Our target is a PadR family transcriptional regulator from Listeria grayi, or possibly one domain of it. The site is a broad, mostly helical surface, with loops and a little strand, mixing hydrophobic and charged side chains.

Here is the target: MAIVSQFKKGTLELCCLHLIHEKDCYGYELAQQVSTYIKVGEGVIYPILRRLVSDGWCTTYLQDSSEGPSRKYYQITAAGEQHLQVLTKEWQQFTQQMEELLTGGKSE

And here is our starting minibinder, 86 residues long: SRKKRIKEAAELFLKLLESFLREEEDEEDDEEYREEKELFLRSGEGRRFGNYSDSGVEFLKSMADFFERMKRKIERLLEELEEEES

A model of the two together, with the target as the first chain:
């Protein structure tokens, strides 16, 4: 089931990059937010975030908090923005293929 | 045959969709996640802050809705194809 695993990872990368592109994200809250809507465990998100950084699509920084430990924020890079465009296009192609299957190539 | 190809594609799509629609209780055992969760809980912050735009959340919701709708339609298609075979 390598194709299912690759699909899942690519879809989660799209979700994370989409949110990070909107604004810098605190990693723990990002994982919770994605997990809330895309029913996956929060721990599943962390390998995705690490890959985004190691591949150069995001960077991280720590932001101090007066009331607790520093928070790790994720920021999209220029390369990440280009990669987000690729993932978005692939997502659109996937949804189009699925809709075409369901129309049976048209007829009725 | 074309009907066989349609069935095979539908079955693949269903597997892909199900990876996101079943509520999985198997949590991934990630060390960084556990460490950050422990720090978060010890800090006394039990509230998640909304540091995302409305458009980002809407994208996630639209994707989840798409998965639900497509799964139901694909399951119906597969049922119809199997009924025609018998």
């Amino acid at each position: 089931m390598a194709i299912v695993s690759q699909f899942k990872k690519g879809t989660l990368e799209l979700c994370c990059l989409h949110l990070i592109h909107e604004k810098d994200c605190y990693g723990y809250e990002l994982a919770q937010q994605v997990s809330t809507y895309i029913k996956v465990g929060e721990g599943v998100i962390y390998p995705i975030l690490r890959r985004l950084v190691s591949d150069g699509w995001c960077t991280t920084y720590l932001q101090d908090s007066s009331e607790g430990p520093s928070r790790k924020y994720y920021q999209i890079t220029a390369a990440g923005e280009q990669h987000l465009q690729v993932l978005t296009k692939e997502w659109q192609q996937f949804t189009q293929q699925m809709e075409e299957l369901l129309t049976g190539g048209k007829s009725e | 045959s074309r009907k066989k190809r349609i069935k095979e594609a539908a079955e693949l799509f269903l597997k892909l969709l199900e990876s996101f629609l079943r509520e999985e209780e198997d949590e991934e055992d990630d060390e960084e996640y556990r460490e950050e969760k422990e720090l978060f809980l010890r800090s006394g912050e039990g509230r998640r802050f909304g540091n995302y735009s409305d458009s980002g959340v809407e994208f996630l919701k639209s994707m989840a809705d798409f998965f639900e709708r497509m799964k139901r339609k694909i399951e119906r298609l597969l049922e119809e194809l199997e009924e025609e075979e018998s």

Every structure and binding effect I describe is computed, not measured. Each variant edits the current lead, the best binder so far.

We begin with A to M at position 10, D to N at 30 and L to K at 60. The way I see it, this is a large predicted loss for binding. Originally, binder L60 rests against target C15, L19, Q33 and Y37, and binder D30 pairs with target R50. The variant cannot be placed reliably, so I can only suspect the cost of burying a charge.

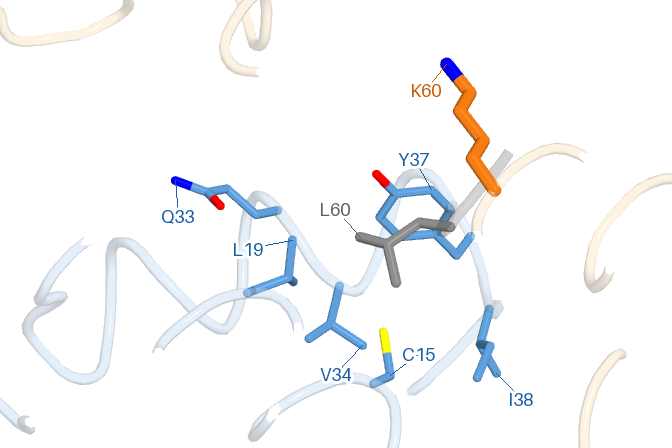
L to K at position 60, old side chain gray and new orange, with target C15, L19 and Y37 in blue. Here and below, any dashes link polar atoms that lie close in one sampled model; the text follows the consensus of the predictions, so the two can differ.

With L to F at position 16, K to V at 37 and L to V at 60, affinity is estimated to be far below the current lead's. Position 16 loses target F94, while the shorter valine at 60 trades target Q33 for I38. Staying hydrophobic is apparently not enough.

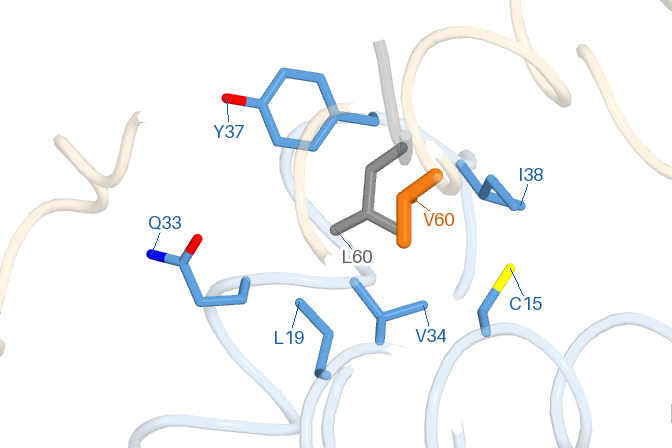
L to V at position 60, with target C15, L19, Y37 and I38.

If we introduce E to S at position 36, R to Q at 48 and L to M at 60, we expect much looser binding. The serine hydrogen-bonds to target Y46, and the methionine exchanges target Q33 for V34. These contacts don't explain so large a drop.

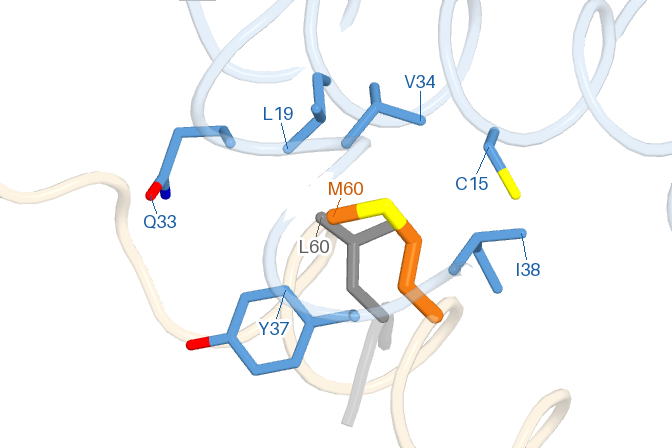
L to M at position 60, with target C15, L19, V34 and Y37.

Now R to L at position 48, L to I at 60 and F to M at 66, modelled against the target: a large loss in affinity. Position 66 gives up target M98, and isoleucine, like valine, swaps target Q33 for I38. Leucine's shape may matter at 60, though the accompanying edits cloud that inference.

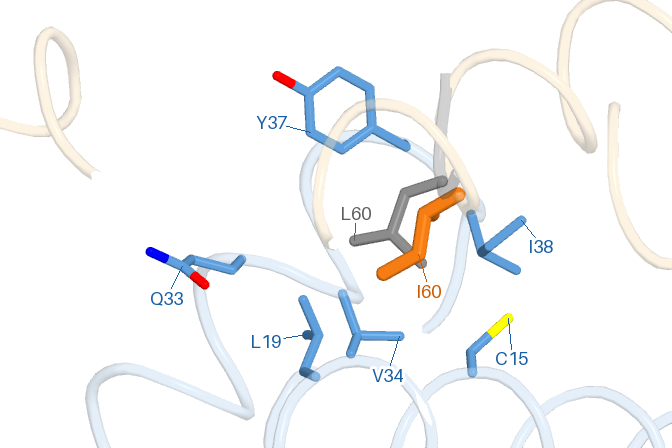
L to I at position 60, with target C15, L19, Y37 and I38.

L to E at position 16, F to V at 20 and F to M at 66: a much worse binder, by prediction. Binder F20 spans target F7, K8, T11, L12, I38 and V40, whereas valine reaches only F7 and K8. Glutamate also brings charge against the target's hydrophobic V4 and F7, probably adding to the cost.

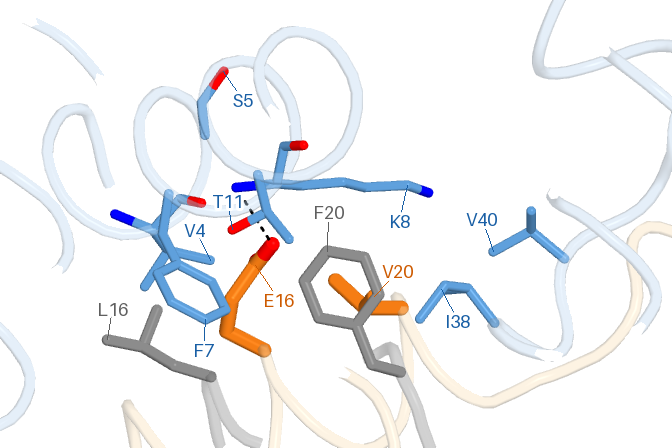
F to V at position 20 and L to E at 16, with target V4, F7 and K8.

I read I to W at position 6, M to I at 63 and I to T at 74 as a non-event for predicted binding. Tryptophan still meets target L101, and isoleucine keeps target C15, I38 and W91, while threonine only grazes target L102. Enough hydrophobic contact seems to survive. The lead stays.

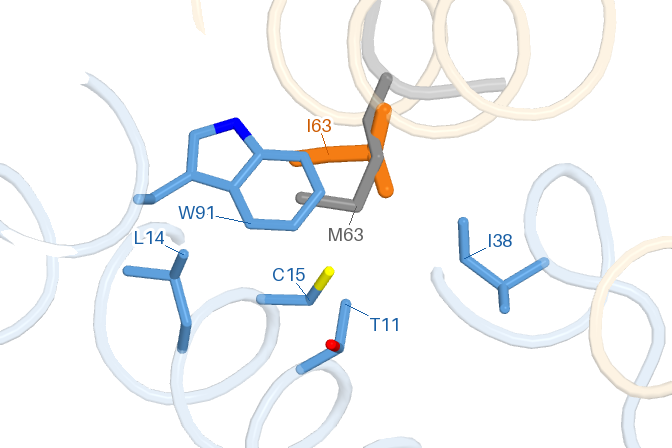
M to I at position 63, with target C15, I38 and W91.

For K to L at position 15, F to P at 40 and F to D at 59, estimated affinity is lower than the current lead's. The binder shifts, with position 40 leaving target Y28 and position 59 leaving target L14. New hydrogen bonds to target R71 and H18 appear to be poor replacements for aromatic packing.

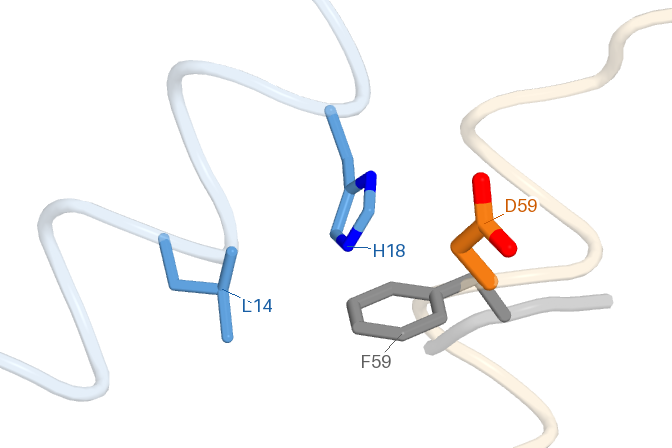
F to D at position 59, with target L14 and H18.

If we introduce F to Q at position 20, S to Y at 53 and M to A at 63, the prediction is looser binding. Tyrosine finds new packing but gives up a hydrogen bond to target E22. Positions 20 and 63 both lose target T11 and I38, plausibly leaving that patch underfilled.

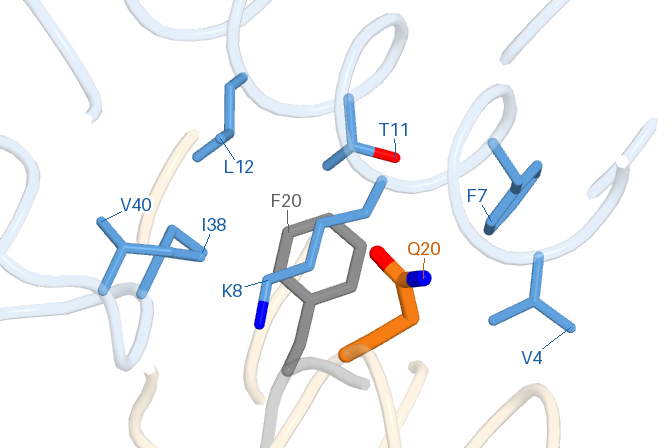
F to Q at position 20, with target F7, K8, T11 and I38.

Next, Y to D at position 52, V to R at 57 and F to R at 59, computed against the target: a large loss in affinity. Binder Y52 lies against target C25, E29 and Q33 and hydrogen-bonds to the backbone there, but aspartate holds no lasting contact. Arginine at 59 pairs with target E22 and loses L14. Lost packing is again a likely cause.

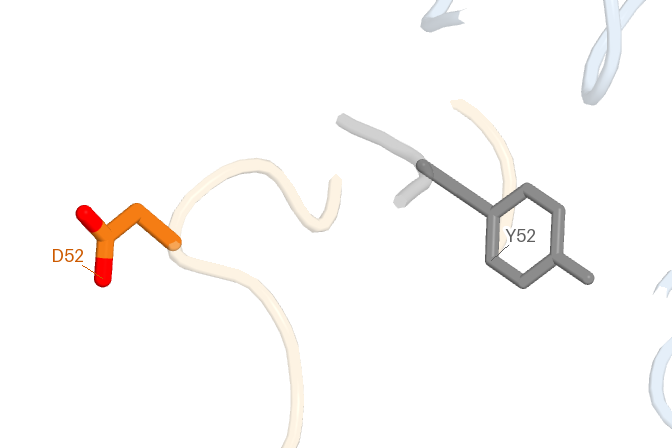
Y to D at position 52, with the old binder laid onto the new pose and no target residue near enough to draw.

A to R at position 9, D to G at 54 and M to Y at 70: a better binder, as modelled. Tyrosine keeps target M98 and L102 and adds a hydrogen bond to E99, as suits a ring with a polar tip. Arginine stays on target L101, and glycine may help the binder's backbone at G56 reach target E22. Any of them could contribute, and we carry all three forward.

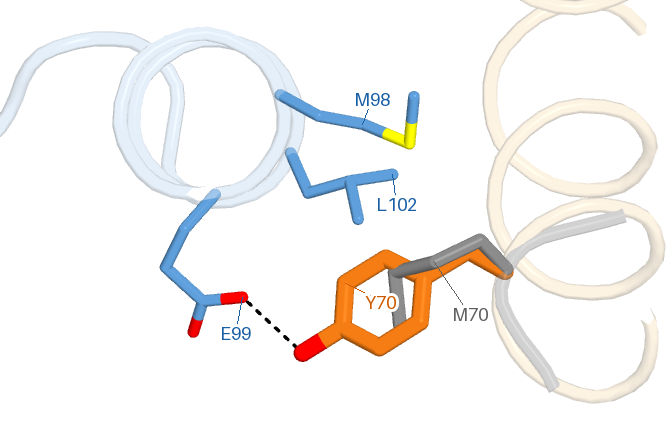
M to Y at position 70, with target M98, E99 and L102.

To my eye, S to F at position 19, F to N at 20 and L to F at 60 add up to a large predicted loss. Position 19 gains packing on target V4 and S5, but asparagine loses target L12 and I38, and the ring at 60 loses target V34. Extra bulk seemingly cannot make up for poorer fit.

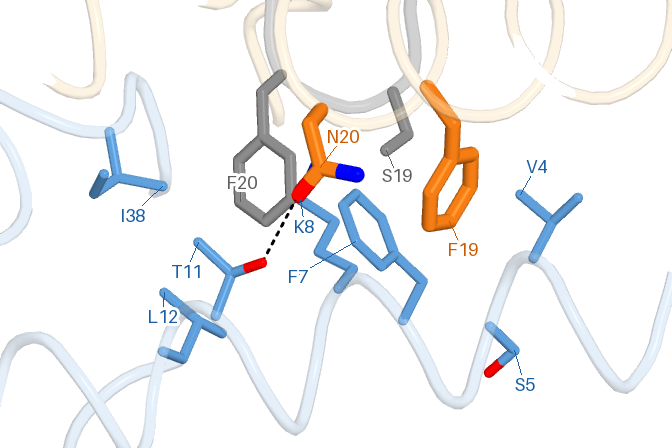
F to N at position 20 and S to F at 19, with target V4, F7, K8 and T11.

With I to R at position 6, K to R at 37 and V to A at 57, affinity is estimated to be close to the current lead's. The positions keep target L101, Y28 and Y37, respectively. Binder R6 adds hydrogen bonds to the target's backbone without evident benefit, and the lead is unchanged.

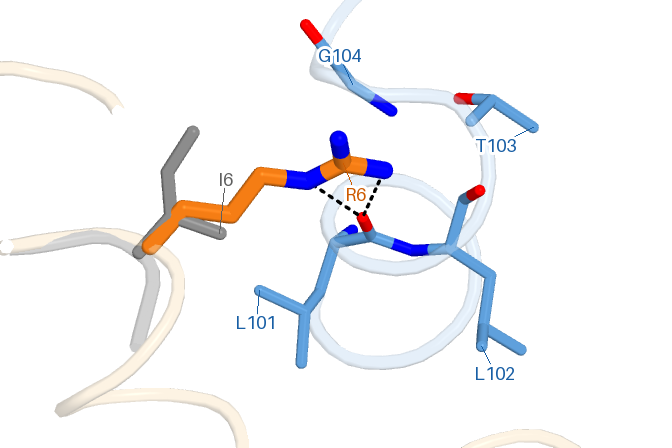
I to R at position 6, with target L101 and L102.

If we introduce F to I at position 13, F to W at 20 and F to Y at 49, we expect steady binding. Contacts fade at 13 and 49, but tryptophan holds target F7, K8 and I38 and hydrogen-bonds to T11. Another large aromatic seems acceptable at 20, though we keep the current lead.

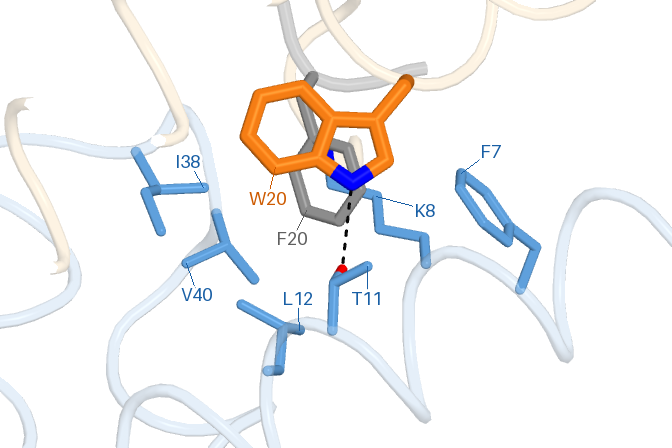
F to W at position 20, with target F7, K8, T11 and I38.

Now D to G at position 26, E to D at 27 and Y to L at 33, modelled against the target: a gain in affinity. Leucine retains packing on target Y28, E42 and Y46. The binder's loop gains backbone-to-backbone hydrogen bonds, from D27 to target G43 and from E24 to target K39 and G41. Perhaps glycine's flexibility lets it settle. This variant becomes the current lead.

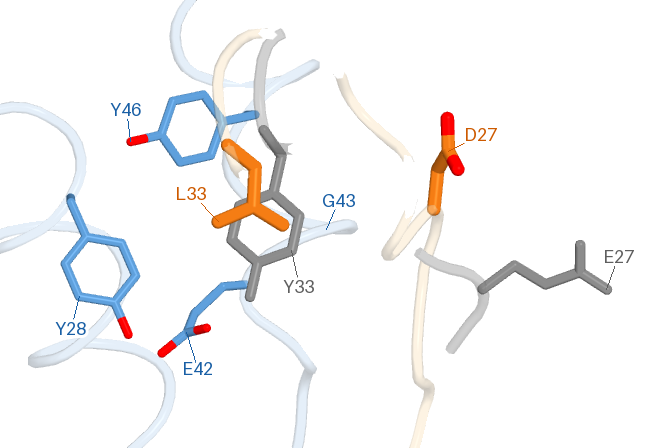
Y to L at position 33 and E to D at 27, with target Y28, E42, G43 and Y46.

E to K at position 32, F to N at 40 and S to A at 43: a worse binder, by prediction. Binder E32 forms salt bridges with target R50 and K72, which lysine loses and probably repels. Asparagine also gives up packing against target Y26 and Y28.

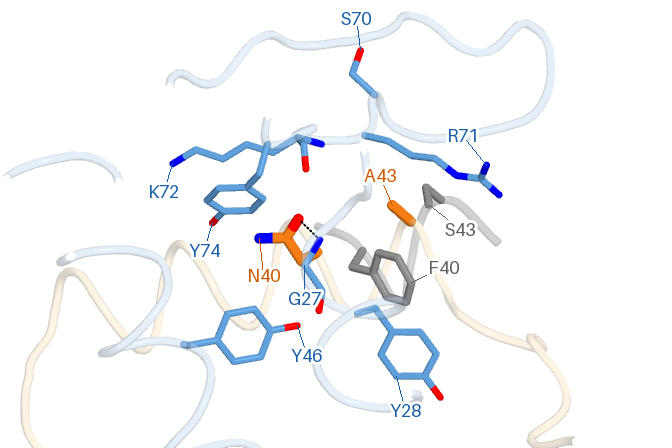
F to N at position 40 and S to A at 43, the old binder laid onto the new pose, with target G27, Y28, Y46 and R71.

As I see it, F to L at position 20, L to I at 33 and E to L at 36 mean a large loss in computed binding. Leucine at 20 keeps much of the ring's packing but misses target L12. Position 33 loses target Y28 and E42, and position 36 loses its hydrogen bonds to target Y26 and Y46, so the damage may be shared.

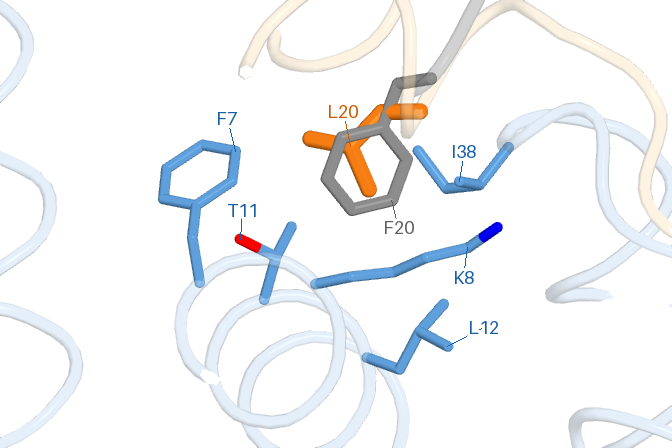
F to L at position 20, with target F7, K8, T11, L12 and I38.

The best design overall therefore carries R9, G26, D27, L33, G54 and Y70. It is predicted to bind better than the start, with a confidently modelled interface.

Here is its sequence: SRKKRIKERAELFLKLLESFLREEEGDEDDEELREEKELFLRSGEGRRFGNYSGSGVEFLKSMADFFERYKRKIERLLEELEEEES

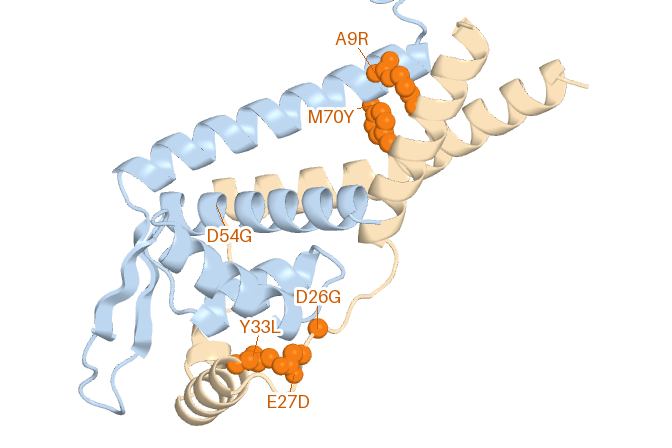
The final complex, target pale blue and binder pale orange, with side chains that differ from the start as orange spheres.

So what does this target want? Because edits came in groups, each preference is an inference. The predictions favor a well-fitted hydrophobic face on the binder: leucine at 60 against target C15, L19 and Y37, and a large aromatic at 20 against target F7, T11 and I38, supported by binder L16, F40, Y52, F59, M63 and F66.

Around that face, they favor glutamate at 32 for target R50 and K72, glutamate at 36 for target Y46, tyrosine at 70 beside target E99, and a loop that can pair with the target's backbone. They disfavor replacing the leucine at 60, even conservatively, shrinking position 20, reversing the charge at 32, and trading hydrophobic packing for charged side chains.